User: What chemical problem does this site on the Rhizobium phosphopantetheine-binding protein pose for a minibinder?

Target sequence: PEGEAYARRSYEAPQGEVEQALAAIWTELLGLEQVSRHDHFFELGGHSLLAMRLLSRLKDEIVFSIELSTIFKNPTLSDLARELIIIFLSKNINQRKTPSVDLVSEE

Starting binder: QISKRVLLPDVGNVLRDLREEIEAIRRSPGGKSKRGRRRLRMLKQQYAMAKEGREDLKEQLEEEEEQQ

Predicted starting complex, target first:
Amino acid sequence: PEGEAYARRSYEAPQGEVEQALAAIWTELLGLEQVSRHDHFFELGGHSLLAMRLLSRLKDEIVFSIELSTIFKNPTLSDLARELIIIFLSKNINQRKTPSVDLVSEE
Amino acid sequence: QISKRVLLPDVGNVLRDLREEIEAIRRSPGGKSKRGRRRLRMLKQQYAMAKEGREDLKEQLEEEEEQQ
């Protein structure tokens, strides 16, 4: 439902693949037709139970898990998307490190 | 699932947004507060990691293309 205490900003469409994927999940969970990249999950009617469902859906959509606190700390669509990308990159860097250099001492 | 190739532009947008936010905090009076300095440090760490991650991702994509 709309009519929250806060005035909504002008609509801006989700930008990029991660924001678009999140927007699809948010619209399904919150019963909305669309979400702005600036919308705040909890201002749109989200709450802890819905945040847990968001977490579960994200687990299905991405190969890494995140903590529930990540959603609370990053409640706008764009902020959450940025954090997911940063977490992905962090895990991807760790996997790419050249272990042969680190393990070459085996002689 | 979201592929590494389609994520590359998303990472570029993240780097731009982080740079803009960092500059905005540096220009603001609140940026000199304890909270502002902590926020700035956090954003700089995110920027550095995302920049490294982007280069890493580009190299991975190049390697995958060479193996095909």

Expert: The site mixes oily and charged surfaces. A target helix displays I85, I86, F88, L89 and I93, with R82, E83 and R96 around them, and nearby a loop runs into another helix at G16, E17 and V18. The binder's two helices must cover the hydrophobic side chains while accommodating their polar neighbors. All structures and binding effects here are computed predictions, not experimental findings.

User: Binder Q46, in the second helix, rests against target I86. Does Q46R compromise predicted recognition?

Expert: No, predicted recognition is about the same. Arginine keeps the I86 contact and forms a salt bridge with target E83, while binder V14 also reaches I86. An exposed ion pair may barely repay the cost of displacing water. The starting design remains the current lead.

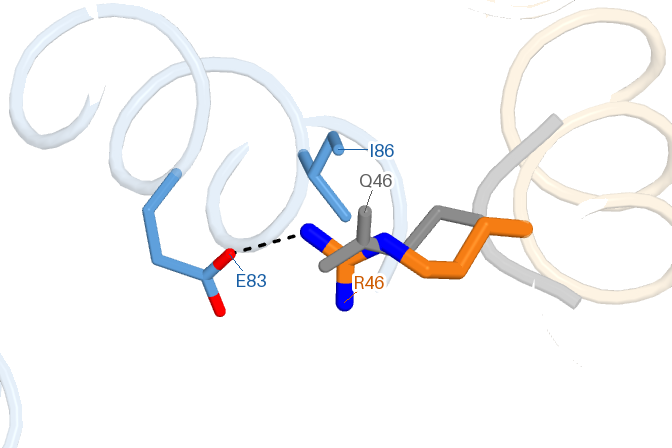
Q46R beside target E83 and I86, with the old side chain gray, the new one orange and target residues blue. In every panel, a dashed line is a polar contact in that particular model; only those that persist from model to model count as bonds in the text.

User: Would Q1E, L18H, D56E and L57N together strengthen the modelled grip? Binder Q1 grazes target E61 and V63, L18 lies against R82, D56 pairs with R96, and L57 brushes N92.

Expert: No, the modelled grip is far weaker, and the swaps are dropped. No reliable pose emerges. Making two leucines polar may be costly, but this trial cannot single out a cause.

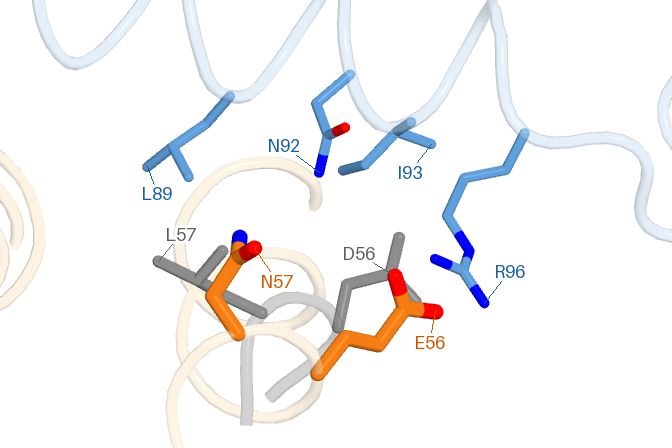
D56E and L57N with target L89, N92, I93 and R96.

User: Binder I2, in the opening loop, touches target V18. What is the predicted impact of I2H?

Expert: Predicted binding strength hardly moves, so the current lead stays. Histidine finds no lasting partner, suggesting that the V18 contact contributes little.

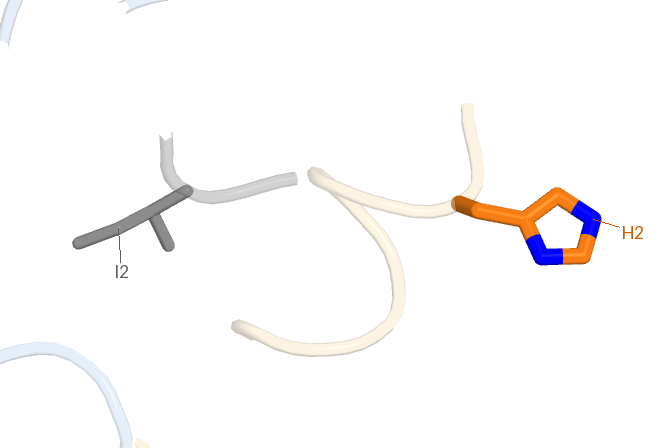
I2H, with the old binder laid onto the new pose and no target residue close enough to draw.

User: Does L57A alone compromise predicted recognition? That second-helix leucine only skims target N92.

Expert: Yes, predicted recognition suffers badly, and L57 is kept. Alanine skims N92 too, so the contacts don't explain the loss. Leucine may support the binder's own helix packing, which would also fit the trial containing L57N.

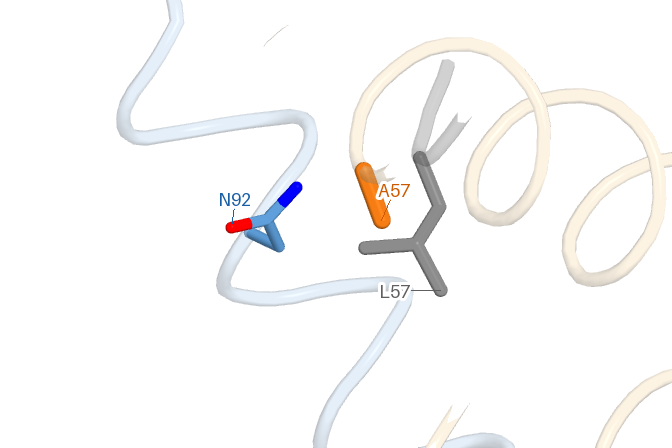
L57A near target N92.

User: Binder L7, in the first helix, leans on target F88. Would L7A tighten the modelled grip?

Expert: No, the modelled grip weakens, and the swap is discarded. Alanine still meets F88, while binder I2 gains target I62 and F88, and binder D10 settles against V18. These additions apparently cannot replace leucine's broader cover of the aromatic ring.

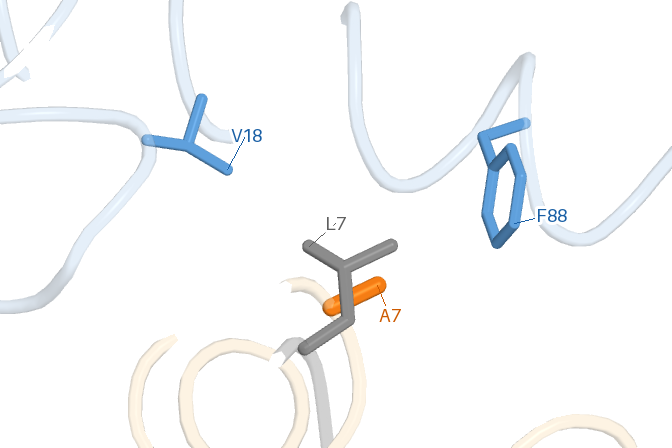
L7A with target V18 and F88.

User: Binder D10 sits against target G16, E17 and I85 and hydrogen-bonds to the backbone of E17 and V18. How does D10L affect predicted binding?

Expert: Predicted binding strength falls sharply, so D10 stays. The binder has no dependable pose. Aspartate probably caps the target helix, accepting hydrogen bonds from the free backbone NH groups at its start. Leucine cannot do that.

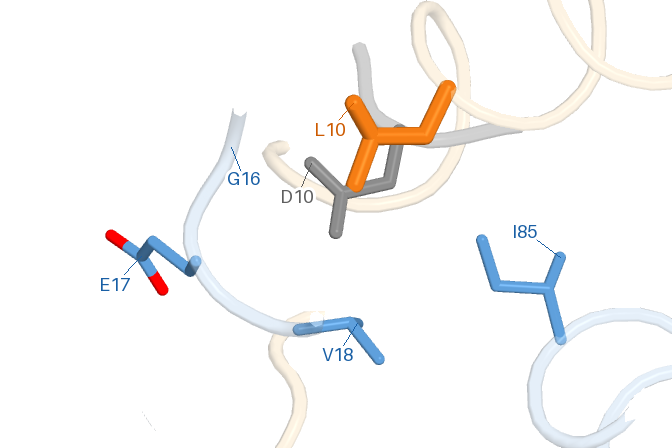
D10L with target G16, E17, V18 and I85.

User: Does D10N with E21Y compromise predicted recognition? D10 binds that backbone, and binder E21 forms a salt bridge with target R82.

Expert: Yes, predicted recognition is severely compromised, and neither swap is kept. The placement becomes uncertain. Asparagine can accept hydrogen bonds but lacks the negative charge that suits a helix's amino end. That may matter, though E21 loses its charge too.

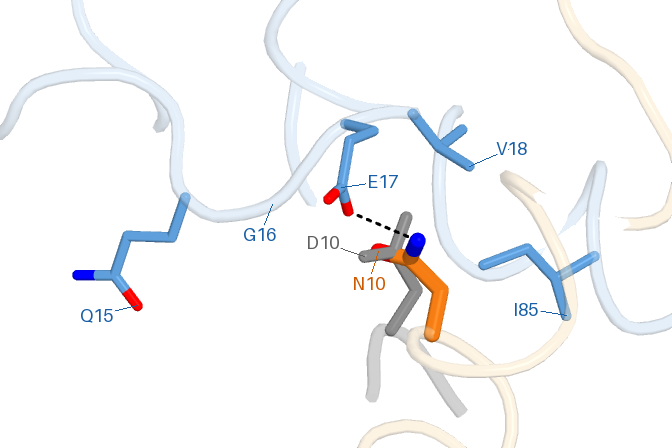
D10N with target Q15, G16, E17, V18 and I85.

User: Would D10F with Q60K strengthen the modelled grip? Besides the backbone-binding aspartate, this replaces binder Q60, which hydrogen-bonds to target N92 and lies along R96.

Expert: No, the modelled grip is much weaker, and the current lead holds. There is no trustworthy pose. Phenylalanine cannot cap the helix and lysine might repel R96, but their effects are not separated here.

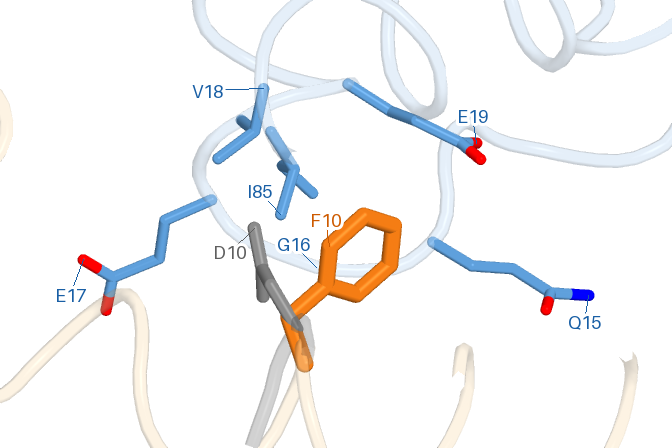
D10F with target Q15, G16, E17, V18, E19 and I85.

User: What is the predicted impact of D10L with E21A, replacing the binder's partners for the target's E17–V18 backbone and R82?

Expert: Predicted binding strength drops steeply, and both swaps are dropped. No clear binding position emerges. D10L does this by itself, so the trial says little about E21.

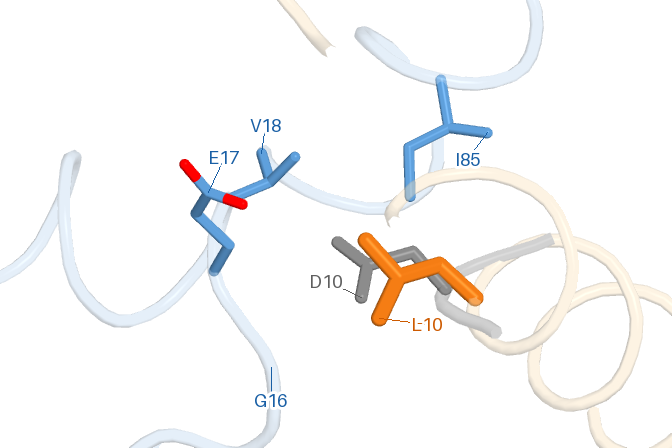
D10L, from the pair with E21A, beside target G16, E17, V18 and I85.

User: Does E21L with M49N compromise predicted recognition? Binder E21 pairs with target R82, and M49 spreads across I86, L89, S90 and I93.

Expert: Yes, predicted recognition is compromised, so the current lead is unchanged. Neither new residue holds a stable contact, although binder R39 no longer sits near the like-charged target R82. Losing the salt bridge, the hydrophobic cover or both could account for the decline.

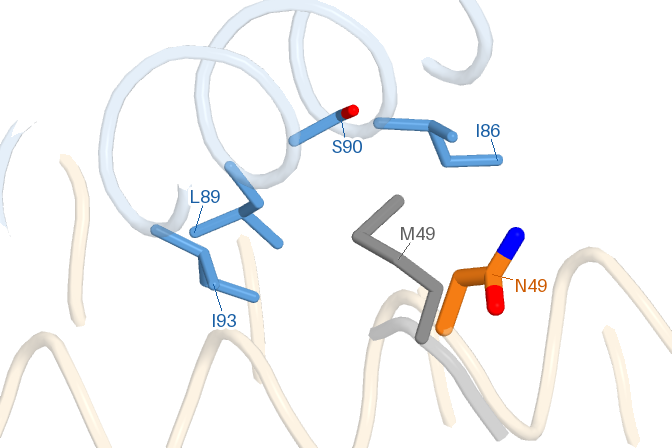
M49N with target I86, L89, S90 and I93.

User: Binder V11, in the first helix, nestles against target L89. Would V11M strengthen the modelled grip?

Expert: No, the modelled grip weakens greatly, and valine stays. The binder cannot be placed with confidence. Methionine is also hydrophobic, so shape is the likely problem: its longer chain may not fit where compact valine does.

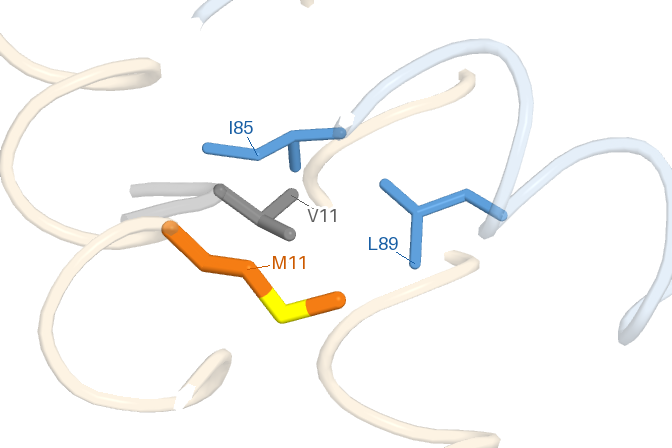
V11M with target I85 and L89.

User: How do L7M and V11F together affect predicted binding? The original residues contact target F88 and L89, respectively.

Expert: Predicted binding strength decreases sharply, and the pair is set aside. No convincing pose forms. Crowding at position 11 would fit both this result and V11M, leaving the effect of L7M unknown.

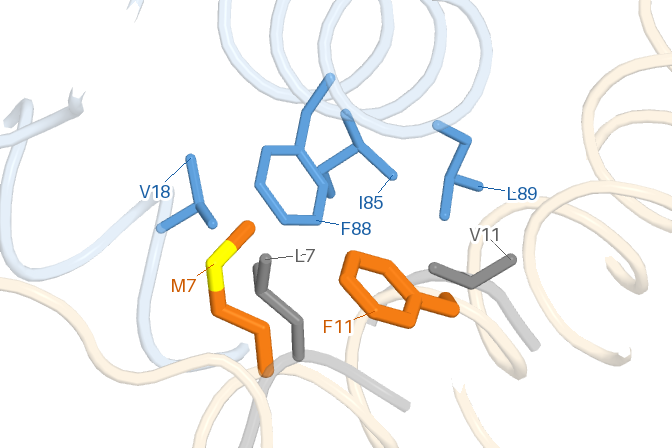
V11F and L7M with target V18, I85, F88 and L89.

User: Does V6G with D10F compromise predicted recognition? Binder V6 touches target E17, beside the backbone that D10 binds.

Expert: Yes, predicted recognition is far poorer, and the starting design is still the current lead. The pose is unresolved. Glycine may loosen the binder's helix, but losing the aspartate could be enough.

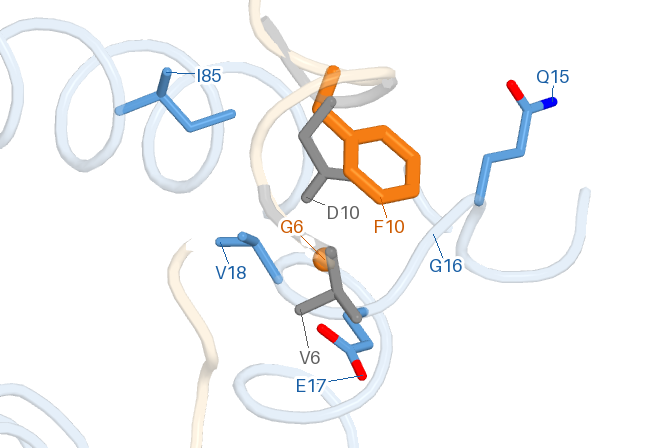
D10F and V6G with target Q15, G16, E17, V18 and I85.

User: Would M42R with M49V strengthen the modelled grip? In the second helix, binder M42 has no regular target partner, while M49 covers target I86, L89, S90 and I93.

Expert: Yes, the modelled grip strengthens, and this becomes the current lead. R42 hydrogen-bonds to target N74 and forms a salt bridge with E83. V49 retains only I86 and S90, while binder L57 now meets L89. The new polar contacts and the repacking could both help, so neither swap gets sole credit.

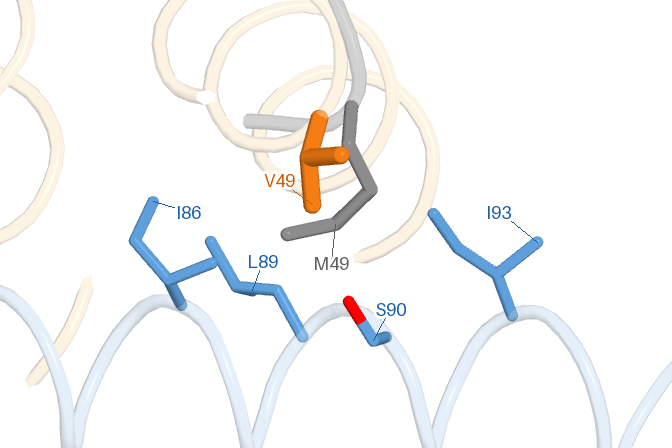
M49V with target I86, L89, S90 and I93.

User: Binder N13, in the first helix, has no consistent target contact. What is the predicted impact of N13Y?

Expert: Predicted binding strength increases, and Y13 joins the current lead. Tyrosine lies against target Q15 and G16. Because glycine has no side chain, it probably leaves room for a flat ring to settle on the loop.

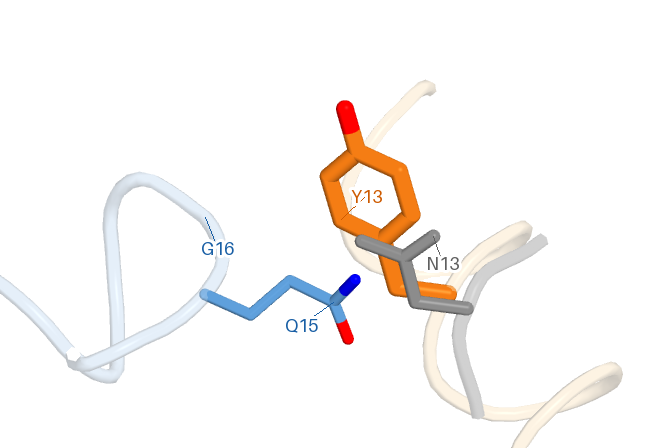
N13Y with target Q15 and G16.

User: Does K44L compromise predicted recognition? This second-helix lysine makes no lasting contact with the target.

Expert: No, predicted recognition is essentially unaffected, and the swap is not carried forward. Leucine finds no steady partner either, so the position probably lies outside the working interface.

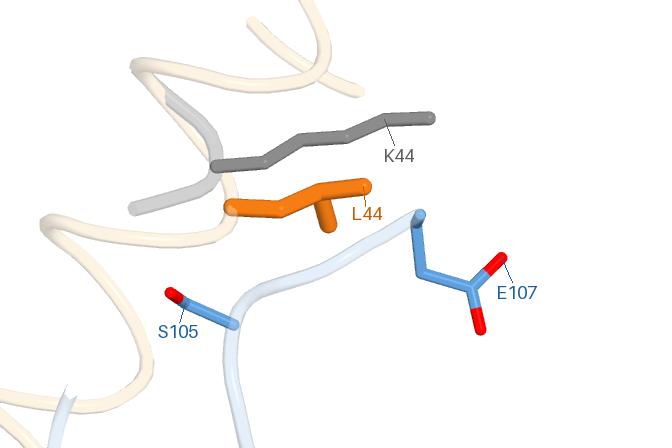
K44L with target S105 and E107.

User: Would V6A, P9K, D17N and L61I strengthen the modelled grip? Binder V6 touches target E17, and binder D17 pairs with R37 but sits near the like-charged E19. P9 and L61 have no regular target contacts.

Expert: Yes, the modelled grip strengthens, and all four enter the current lead. A6 still touches target E17, N17 hydrogen-bonds to Q15, and K9 and I61 remain without partners. Binder I2 gains target E17 and V18, and L7 gains I85. Easing repulsion from E19 may help, as may removing a proline from the helix, but no swap is isolated.

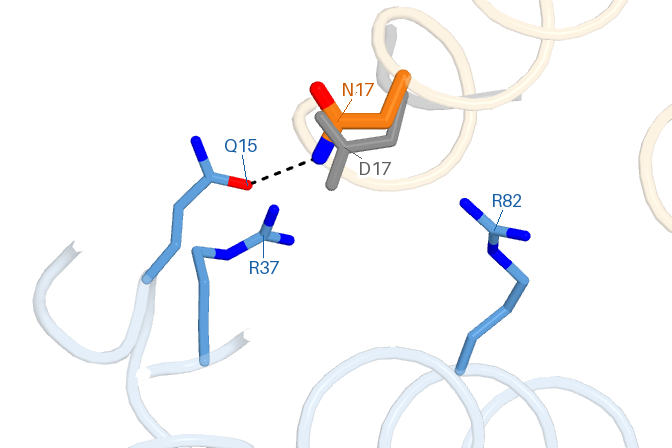
D17N with target Q15, R37 and R82.

User: In this lead, binder D10 rests on target G16 and E17 and still bonds to the E17–V18 backbone. How does D10F alone affect predicted binding?

Expert: Predicted binding strength decreases greatly, so D10 is retained. Phenylalanine contacts target V18, E19, A81 and I85, and binder V11 gains I85, but the backbone hydrogen bonds are gone. Extra packing seems a poor substitute for the helix cap.

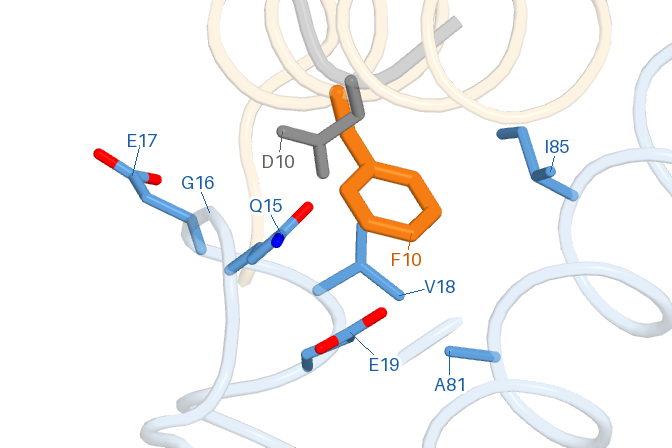
D10F alone with target Q15, G16, E17, V18, E19, A81 and I85.

User: Which design comes out best overall?

Expert: The one carrying V6A, P9K, N13Y, D17N, M42R, M49V and L61I. It is predicted to bind far better than the start, with a confidently modelled interface.

Final binder: QISKRALLKDVGYVLRNLREEIEAIRRSPGGKSKRGRRRLRRLKQQYAVAKEGREDLKEQIEEEEEQQ

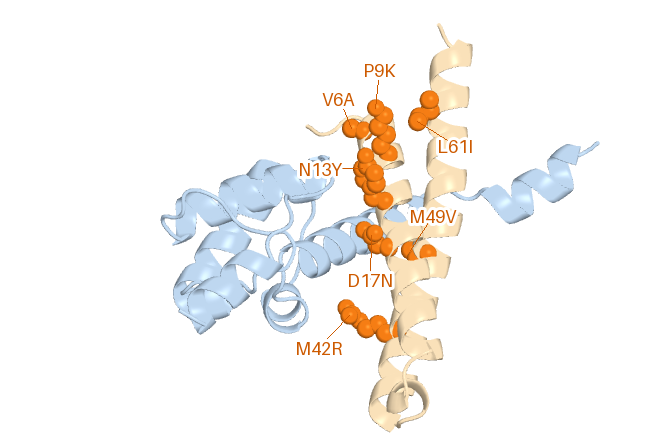
The whole final complex, with the target pale blue, the binder pale orange and side chains that differ from the start as orange spheres.

User: What does this target want from a binder?

Expert: The predictions favor aspartate at binder position 10, bonded to the backbone of target E17 and V18. Around it they favor a full-sized leucine at 7 against target I85 and F88, compact valine at 11 against L89, and tyrosine at 13 over Q15 and G16. On the second helix they favor keeping L57, which meets target L89 in the final design.

With less certainty, since the swaps come in groups, they favor a hydrophobic residue at binder position 49 on target I86, arginine at 42 for N74 and E83, neutral asparagine at 17 for Q15, and glutamate at 21 for R82. Binder D56 and E63 also pair with target R96, though their individual worth is untested.

The swaps at binder positions 2, 44 and 46 make little predicted difference. The predictions argue against trading D10 for a hydrophobic residue, enlarging V11, or trimming L7 or L57 to alanine.